# Mutating a nanobody against a phage tail assembly protein

A lone tryptophan, the only one in the target, marked one end of a largely helical site lined with leucines and glutamines. The target was a phage tail assembly protein from Bacillaceae, or possibly one domain of it, and the binder was a nanobody (VHH). Every structure and outcome described here came from computational prediction and an assessment of the modelled interface, and none was measured.

Target sequence: MIEVKLTKPIEIDGKKIEVIKLDLEGLTGADILEVERELRANRTQFNILSQETQLAIAARASGIIADELQKLHWSDFLDVTAQVQLFLLGMESEEQETSEKQQ

Starting nanobody: QVKLEESGGGLVQAGGSLRLSCAASGRTFDILIVGWFRQTPGKERELVAAIVVGNGITHYADSVKGRFTISRDNAKSTVYLQMNSLKPEDTAVYYCAASTIYGESLYWGPGTQVTVSS

Backbone model:
Amino acid sequence: MIEVKLTKPIEIDGKKIEVIKLDLEGLTGADILEVERELRANRTQFNILSQETQLAIAARASGIIADELQKLHWSDFLDVTAQVQLFLLGMESEEQETSEKQQ
Amino acid sequence: QVKLEESGGGLVQAGGSLRLSCAASGRTFDILIVGWFRQTPGKERELVAAIVVGNGITHYADSVKGRFTISRDNAKSTVYLQMNSLKPEDTAVYYCAASTIYGESLYWGPGTQVTVSS
């Protein structure tokens, strides 16, 4: 569970949100396929370096819809999407490294 | 728009230390994440360590946790990788890479060789 503390808390449905909790390790292939479907609907492509992809993944990992996450202050938004990007870059490398070491 | 240049590589004996530097130039304010990758012949590049430039949050590959430390000097637009307790399996070409707020692709440095002898 990755936690991003907000510098400027937001309010969602009358509740003050001070921390975004991202369960990135809990995401499934179904989550990724849904992200891909959402991106196609917006005429964009899945790209782990793009903020739109990272936002869609963050929404699924946090349970907060993308429209609400877009209300974050710009610096908090970048912190959230950068965490997703960092995780995706690290997961790709860790999978390859683990396979090689096991053999 | 962004150019990266690594320095600090070389030959070191096992158990030794090196510090790599990644100096960024050009539109450095656009940089989000700087990462160090390494590559041995015949294998794909692997992420070793990364840092979010704006807030200092870091990530490390399991194989280097506790031995390597990534840090930043935003005033110099430079990111460092301190590599301690080096092992022969750390031998590789080390590349720094940067992502930007525009998100299209990574910017890569030319790489620096690190060789750890037993």

Residues are numbered sequentially along each chain, without an antibody numbering scheme. In the starting model, the nanobody's Ile33 in CDR1 and Val52 and His59 in CDR2 gathered around the target's Leu86, while its framework residue Leu47 rested on the target's Leu89. CDR3 reached the target's Leu49, Gln51 and Gln85. In each round, a script mutated the best design so far, called the incumbent, and the variant was compared with it.

1. Changing glycine 103 to arginine in CDR3 was predicted to diminish binding. The glycine had only grazed the target's loop residues Asn47, Leu49 and Ser50, and the variant could not be placed on the target reliably. Glycine takes little room and permits unusual backbone angles, so a long, charged replacement may have crowded the interface or reshaped CDR3. The starting design remained the incumbent.

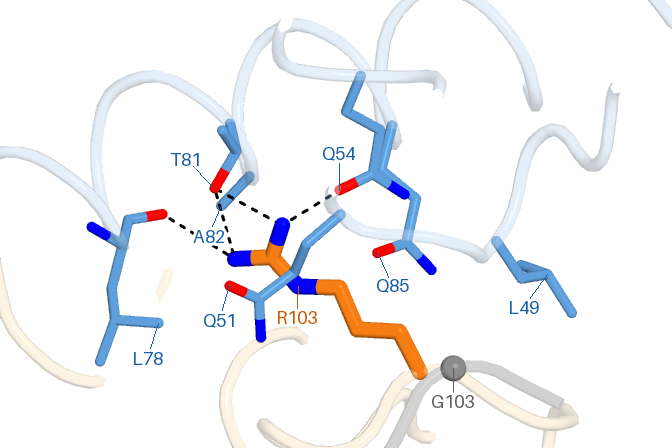
Glycine 103 to arginine near the target's Leu49, Gln51 and Gln85, with the old side chain in gray, the new one in orange and target residues in blue. The close-ups each come from a single predicted structure, whose polar contacts are dashed; a bond that most other predictions lack is treated as absent in the text.

2. Mutating serine 99 to arginine, also in CDR3, brought a large predicted loss. The serine had formed a hydrogen bond with the target's Gln85, whereas the arginine variant had no dependable modelled position. Arginine can donate hydrogen bonds too, but its much longer reach may have been unsuited to a partner so close by. The mutation was discarded.

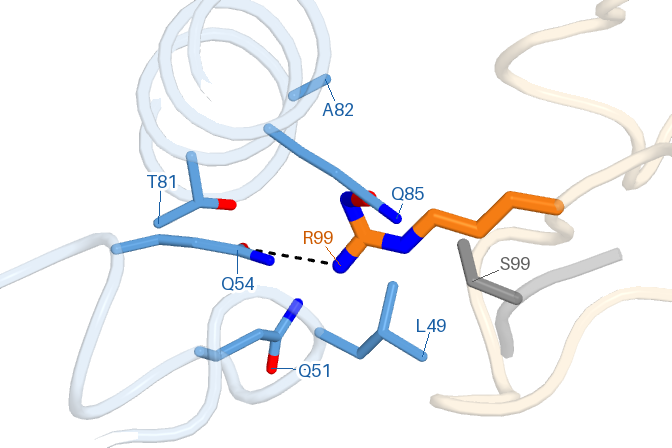
Serine 99 to arginine, shown with the target's Gln51, Ala82 and Gln85.

3. With glutamate 104 changed to glycine in CDR3, the variant ranked far lower and was dropped. The glutamate had made only faint contact with the target's Asn47 and Leu49, too little to explain so large an effect. The variant's placement was uncertain, perhaps because a second glycine directly after the nanobody's Gly103 made the loop too flexible.

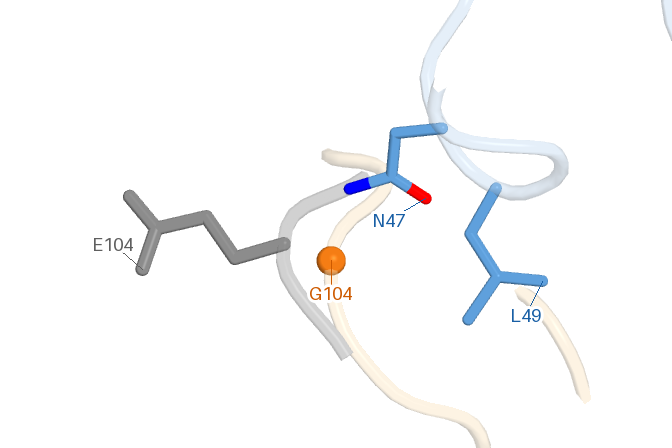
Glutamate 104 to glycine beside the target's Asn47 and Leu49.

4. The CDR2 mutation alanine 50 to threonine was predicted to diminish binding sharply. The alanine had just brushed the target's Leu86, and with threonine the model did not settle on a trustworthy complex. A branched, polar side chain may have fitted poorly beside that leucine, although no reliable contacts were available to confirm this. Alanine stayed.

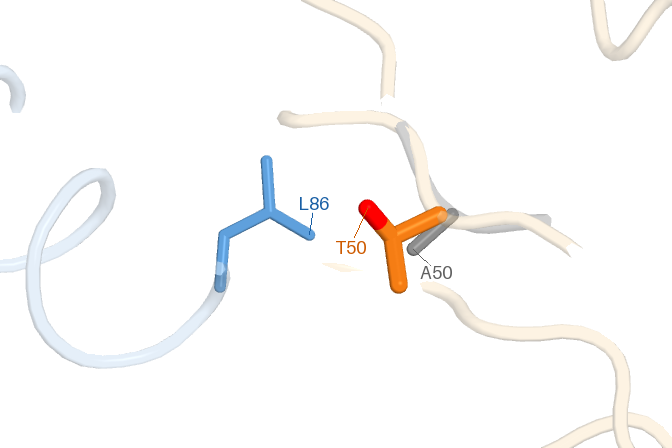
Alanine 50 to threonine near the target's Leu86, with the variant overlaid on the earlier design's pose.

5. A large predicted loss followed the change of serine 99 to alanine in CDR3. Alanine lacks the hydroxyl that serine could offer to the target's Gln85, and the variant's position on the target became doubtful. Since both a smaller and a larger replacement had fared badly, the position appeared to need a compact hydrogen-bonding group. The incumbent was unchanged.

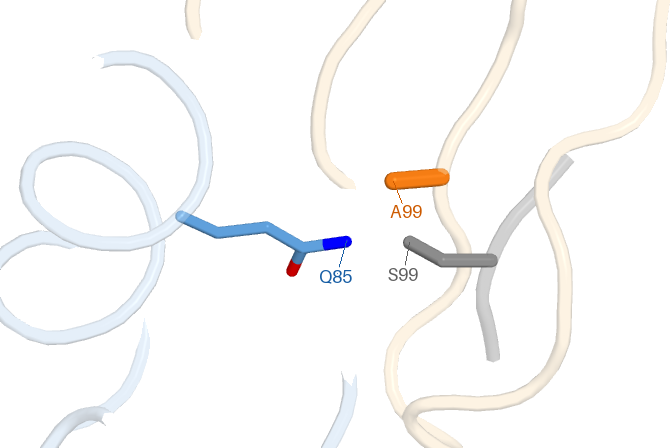
Serine 99 to alanine next to the target's Gln85.

6. Changing glycine 54 to arginine in CDR2 was predicted to boost binding greatly. The glycine had made no consistent contact, but the arginine lay against the target's Ser75, hydrogen-bonded to its backbone and formed a salt bridge with Asp79. Its length and positive charge probably let it exploit an acidic part of the helix that glycine could not reach. Elsewhere, the nanobody's Leu32 gained contact with the target's Ala82, while its Lys43 stopped packing against the target's Glu100. This variant became the incumbent.

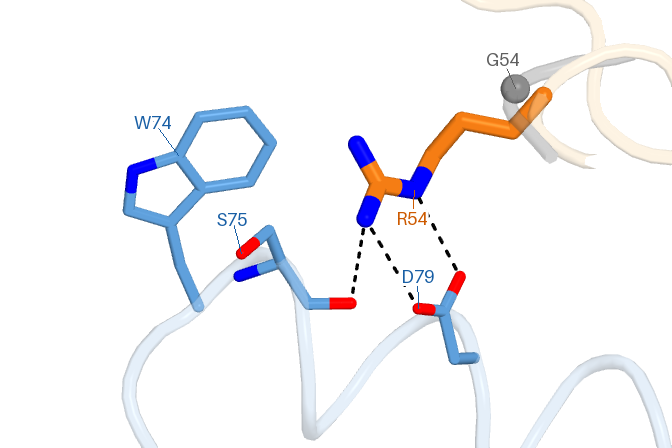
Glycine 54 to arginine with the target's Trp74, Ser75 and Asp79.

7. The variant carrying isoleucine 33 to threonine in CDR1 ranked far lower. Isoleucine had nestled against the target's Gln85, Leu86 and Leu89. Threonine kept Leu86 and made a hydrogen bond to Gln85, but no longer reached Leu89. The nanobody's Leu32 and His59 also lost their contacts with the target's Ala82 and Gly90, respectively. The new hydrogen bond apparently could not make up for reduced hydrophobic packing, and isoleucine was retained.

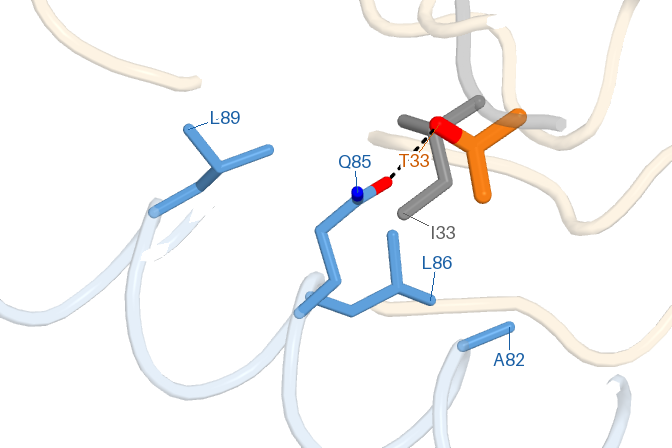
Isoleucine 33 to threonine among the target's Ala82, Gln85, Leu86 and Leu89.

8. Replacing leucine 106 with tyrosine in CDR3 gave a predicted loss. Both side chains rested on the target's Leu49, and the nanobody's Leu47 even gained packing against the target's Ser93, so the contacts did not account for the result. A flat ring with a polar tip may simply have matched Leu49 less well than another leucine did. The incumbent stood.

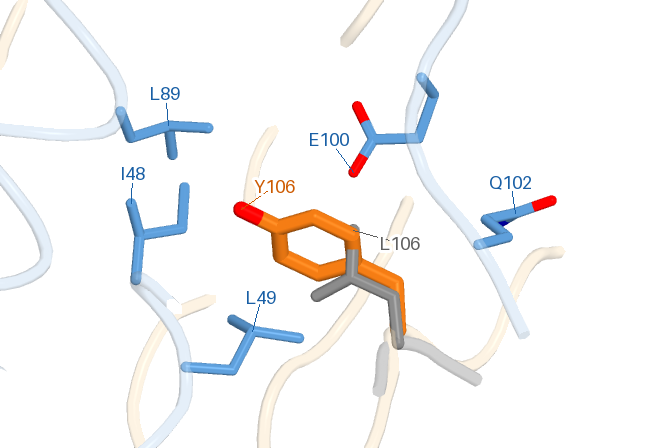
Leucine 106 to tyrosine, shown with the target's Ile48, Leu49 and Leu89.

9. Two mutations made together, leucine 32 to asparagine in CDR1 and isoleucine 57 to threonine in CDR2, produced a predicted gain. Leu32 had leaned on the target's Ala82, whereas Asn32 hydrogen-bonded to Gln85, a natural partner for an amide. Ile57 had touched the target's Gln83, whereas Thr57 joined the packing around Leu86. In addition, the nanobody's Arg54 gained contact with the target's Leu78, and its Asp62 no longer sat close to the target's like-charged Glu94. Neither mutation was tested alone, so the credit could not be divided. Both were carried forward with Arg54 in the new incumbent.

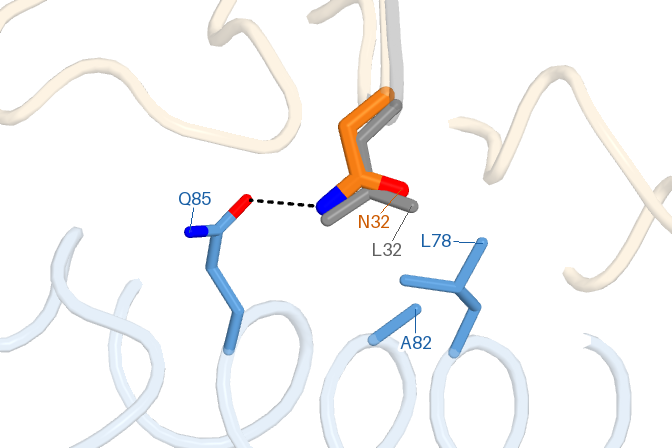
Leucine 32 to asparagine with the target's Leu78, Ala82 and Gln85.

10. Mutating leucine 106 to glutamate in CDR3 was predicted to diminish binding substantially. Glutamate still touched the target's Leu49, but a charged group is a poor companion for a hydrocarbon side chain. Contacts also disappeared between the nanobody's Ile33 and the target's Leu89, its Asn55 and the target's Asp79, and its Glu104 and the target's Asn47. Together with the tyrosine result, this suggested a preference for an aliphatic residue, and leucine was kept.

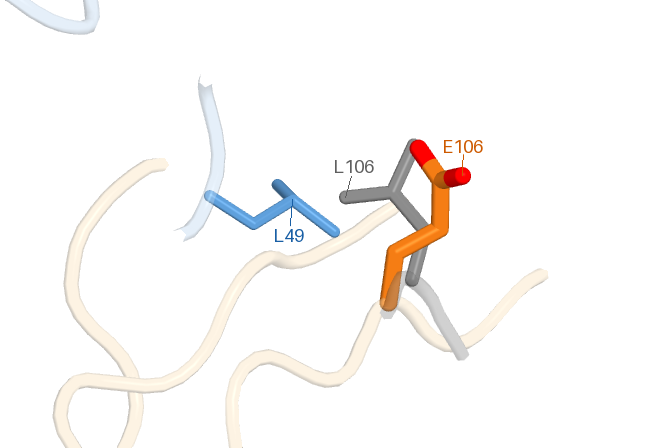
Leucine 106 to glutamate beside the target's Leu49.

11. Changing arginine 54 to proline in CDR2 left predicted binding about the same. Proline kept the contact with the target's Leu78 but gave up Ser75 and the salt bridge to Asp79, and the nanobody shifted on the target. Its Ile33, Leu47 and Asn55 gained contacts with the target's Ala82, Met91 and Trp74, respectively. Meanwhile, Ile33 left the target's Leu86, and both Ile33 and Leu47 left Leu89. The altered arrangement may have compensated for the missing salt bridge, but it offered no clear advantage and Arg54 stayed.

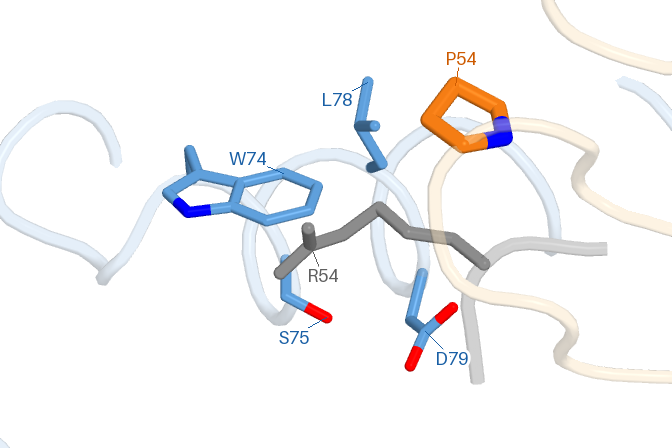
Arginine 54 to proline with the target's Trp74, Ser75, Leu78 and Asp79.

12. At the same CDR2 position, arginine 54 to tryptophan ranked far lower and was set aside. Tryptophan also lay against the target's Leu78 without engaging Ser75 or Asp79, and the nanobody's Ile33 lost the target's Leu89. Loss of the charge could not be the whole explanation, because proline had been tolerated. The bulky ring probably gave up arginine's polar contacts without allowing a compensating rearrangement.

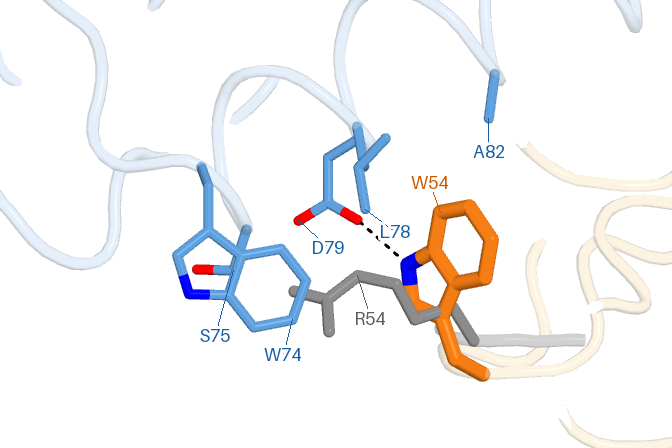
Arginine 54 to tryptophan near the target's Trp74, Ser75, Leu78 and Asp79.

13. Pairing arginine 54 to phenylalanine in CDR2 with serine 99 to asparagine in CDR3 led to a large predicted loss. The original residues had made polar contacts with the target's Ser75 and Asp79 and with its Gln85, respectively. No credible arrangement emerged for the variant. Phenylalanine cannot form a salt bridge, and asparagine is larger than serine, but either or both could have been responsible. Neither was adopted.

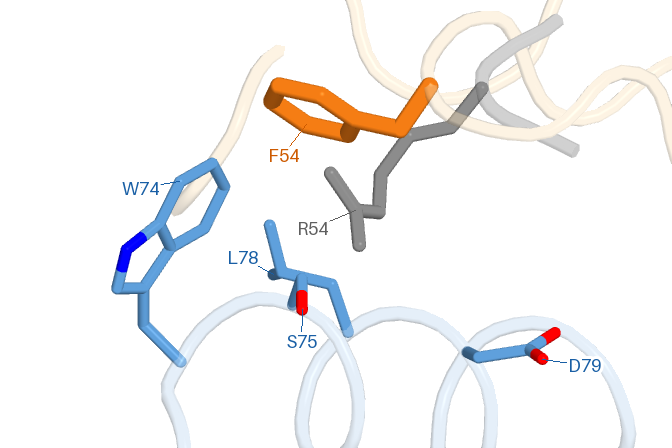
Arginine 54 to phenylalanine, shown with the target's Trp74, Ser75, Leu78 and Asp79.

14. With alanine 50 changed to glutamate in CDR2, predicted binding fell steeply. Glutamate pressed against the target's Leu86, which alanine had only skimmed, while the nanobody's Ile33 and Leu47 both lost the target's Leu89. As with threonine, a larger and more polar residue seemed to disturb this hydrophobic patch. The incumbent kept its alanine.

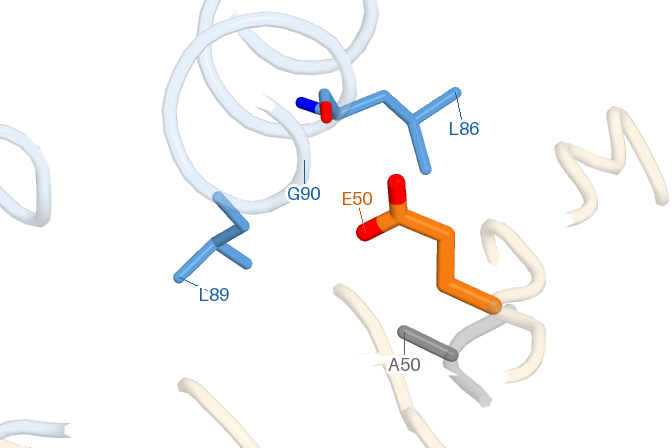
Alanine 50 to glutamate near the target's Leu86, Leu89 and Gly90.

15. Combining glycine 103 to alanine with glutamate 104 to threonine, both in CDR3, was predicted to diminish binding. Like glycine, alanine made only slight contact with the target's Leu49. Threonine preserved the backbone hydrogen bond that Glu104 made to the target's Asn47 in the incumbent, but lost its packing against Ser50. The nanobody's Arg54 also slipped away from the target's Leu78. Reduced packing or a changed loop shape might have been the cause, though the two mutations could not be separated. Both were rejected.

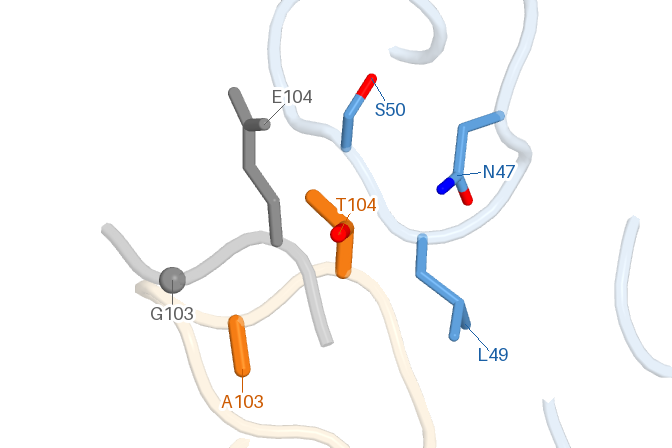
Glycine 103 to alanine and glutamate 104 to threonine beside the target's Asn47, Leu49 and Ser50.

16. A variant with arginine 54 to serine in CDR2 and isoleucine 101 to alanine in CDR3 ranked far lower. Both original side chains had rested on the target's Leu78, and the arginine had also engaged Ser75 and Asp79. The shorter residues may have left this stretch of helix poorly covered, but the modelled complex was too uncertain to show that, and neither mutation could be singled out. The incumbent was retained.

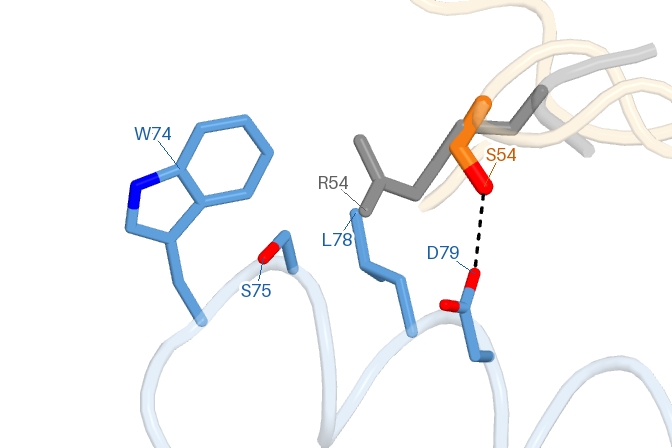
Arginine 54 to serine with the target's Trp74, Ser75, Leu78 and Asp79.

The best design overall came from round 9 and carried glycine 54 to arginine, leucine 32 to asparagine and isoleucine 57 to threonine. It ranked far higher than the starting nanobody, and its interface was predicted with confidence.

Final nanobody: QVKLEESGGGLVQAGGSLRLSCAASGRTFDINIVGWFRQTPGKERELVAAIVVRNGTTHYADSVKGRFTISRDNAKSTVYLQMNSLKPEDTAVYYCAASTIYGESLYWGPGTQVTVSS

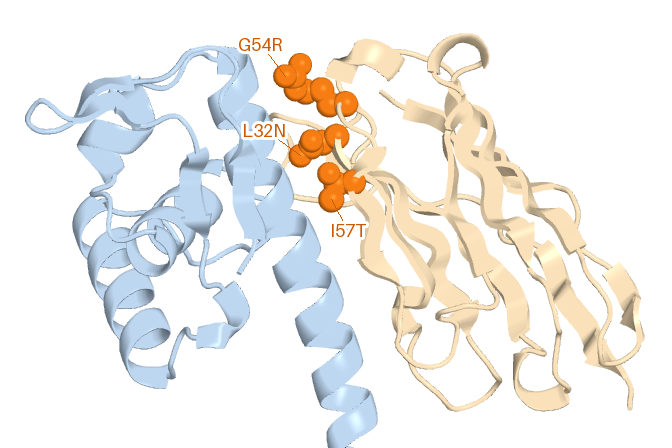
The whole final complex, with the target in pale blue, the nanobody in pale orange and the side chains that differ from the start as orange spheres.

The predictions favored a binder that covered the target's Leu86 and Leu89 with hydrophobic side chains. The nanobody's Ile33 touched both, supported by Leu47, Val52 and His59, with a small alanine at position 50. Aliphatic residues also met the target's outlying leucines: Leu106 lay against Leu49 and Ile101 against Leu78, although Ile101 was never tested alone.

Around that packing, the models favored well-placed polar groups. Arginine at nanobody position 54, reaching the target's Ser75 and Asp79, gave the largest predicted gain, though proline did about as well in a shifted arrangement. The target's Gln85 was best served by the short Ser99, joined by Asn32, which improved the design in combination with Thr57. Against the target's loop, the nanobody's Gly103 and Glu104 did best unchanged.

The changes to avoid, according to these predictions, were a polar residue at nanobody position 33, larger polar residues at 50, tryptophan at 54, tyrosine or an acid at 106, and replacements for Ser99 that added bulk or removed its hydroxyl.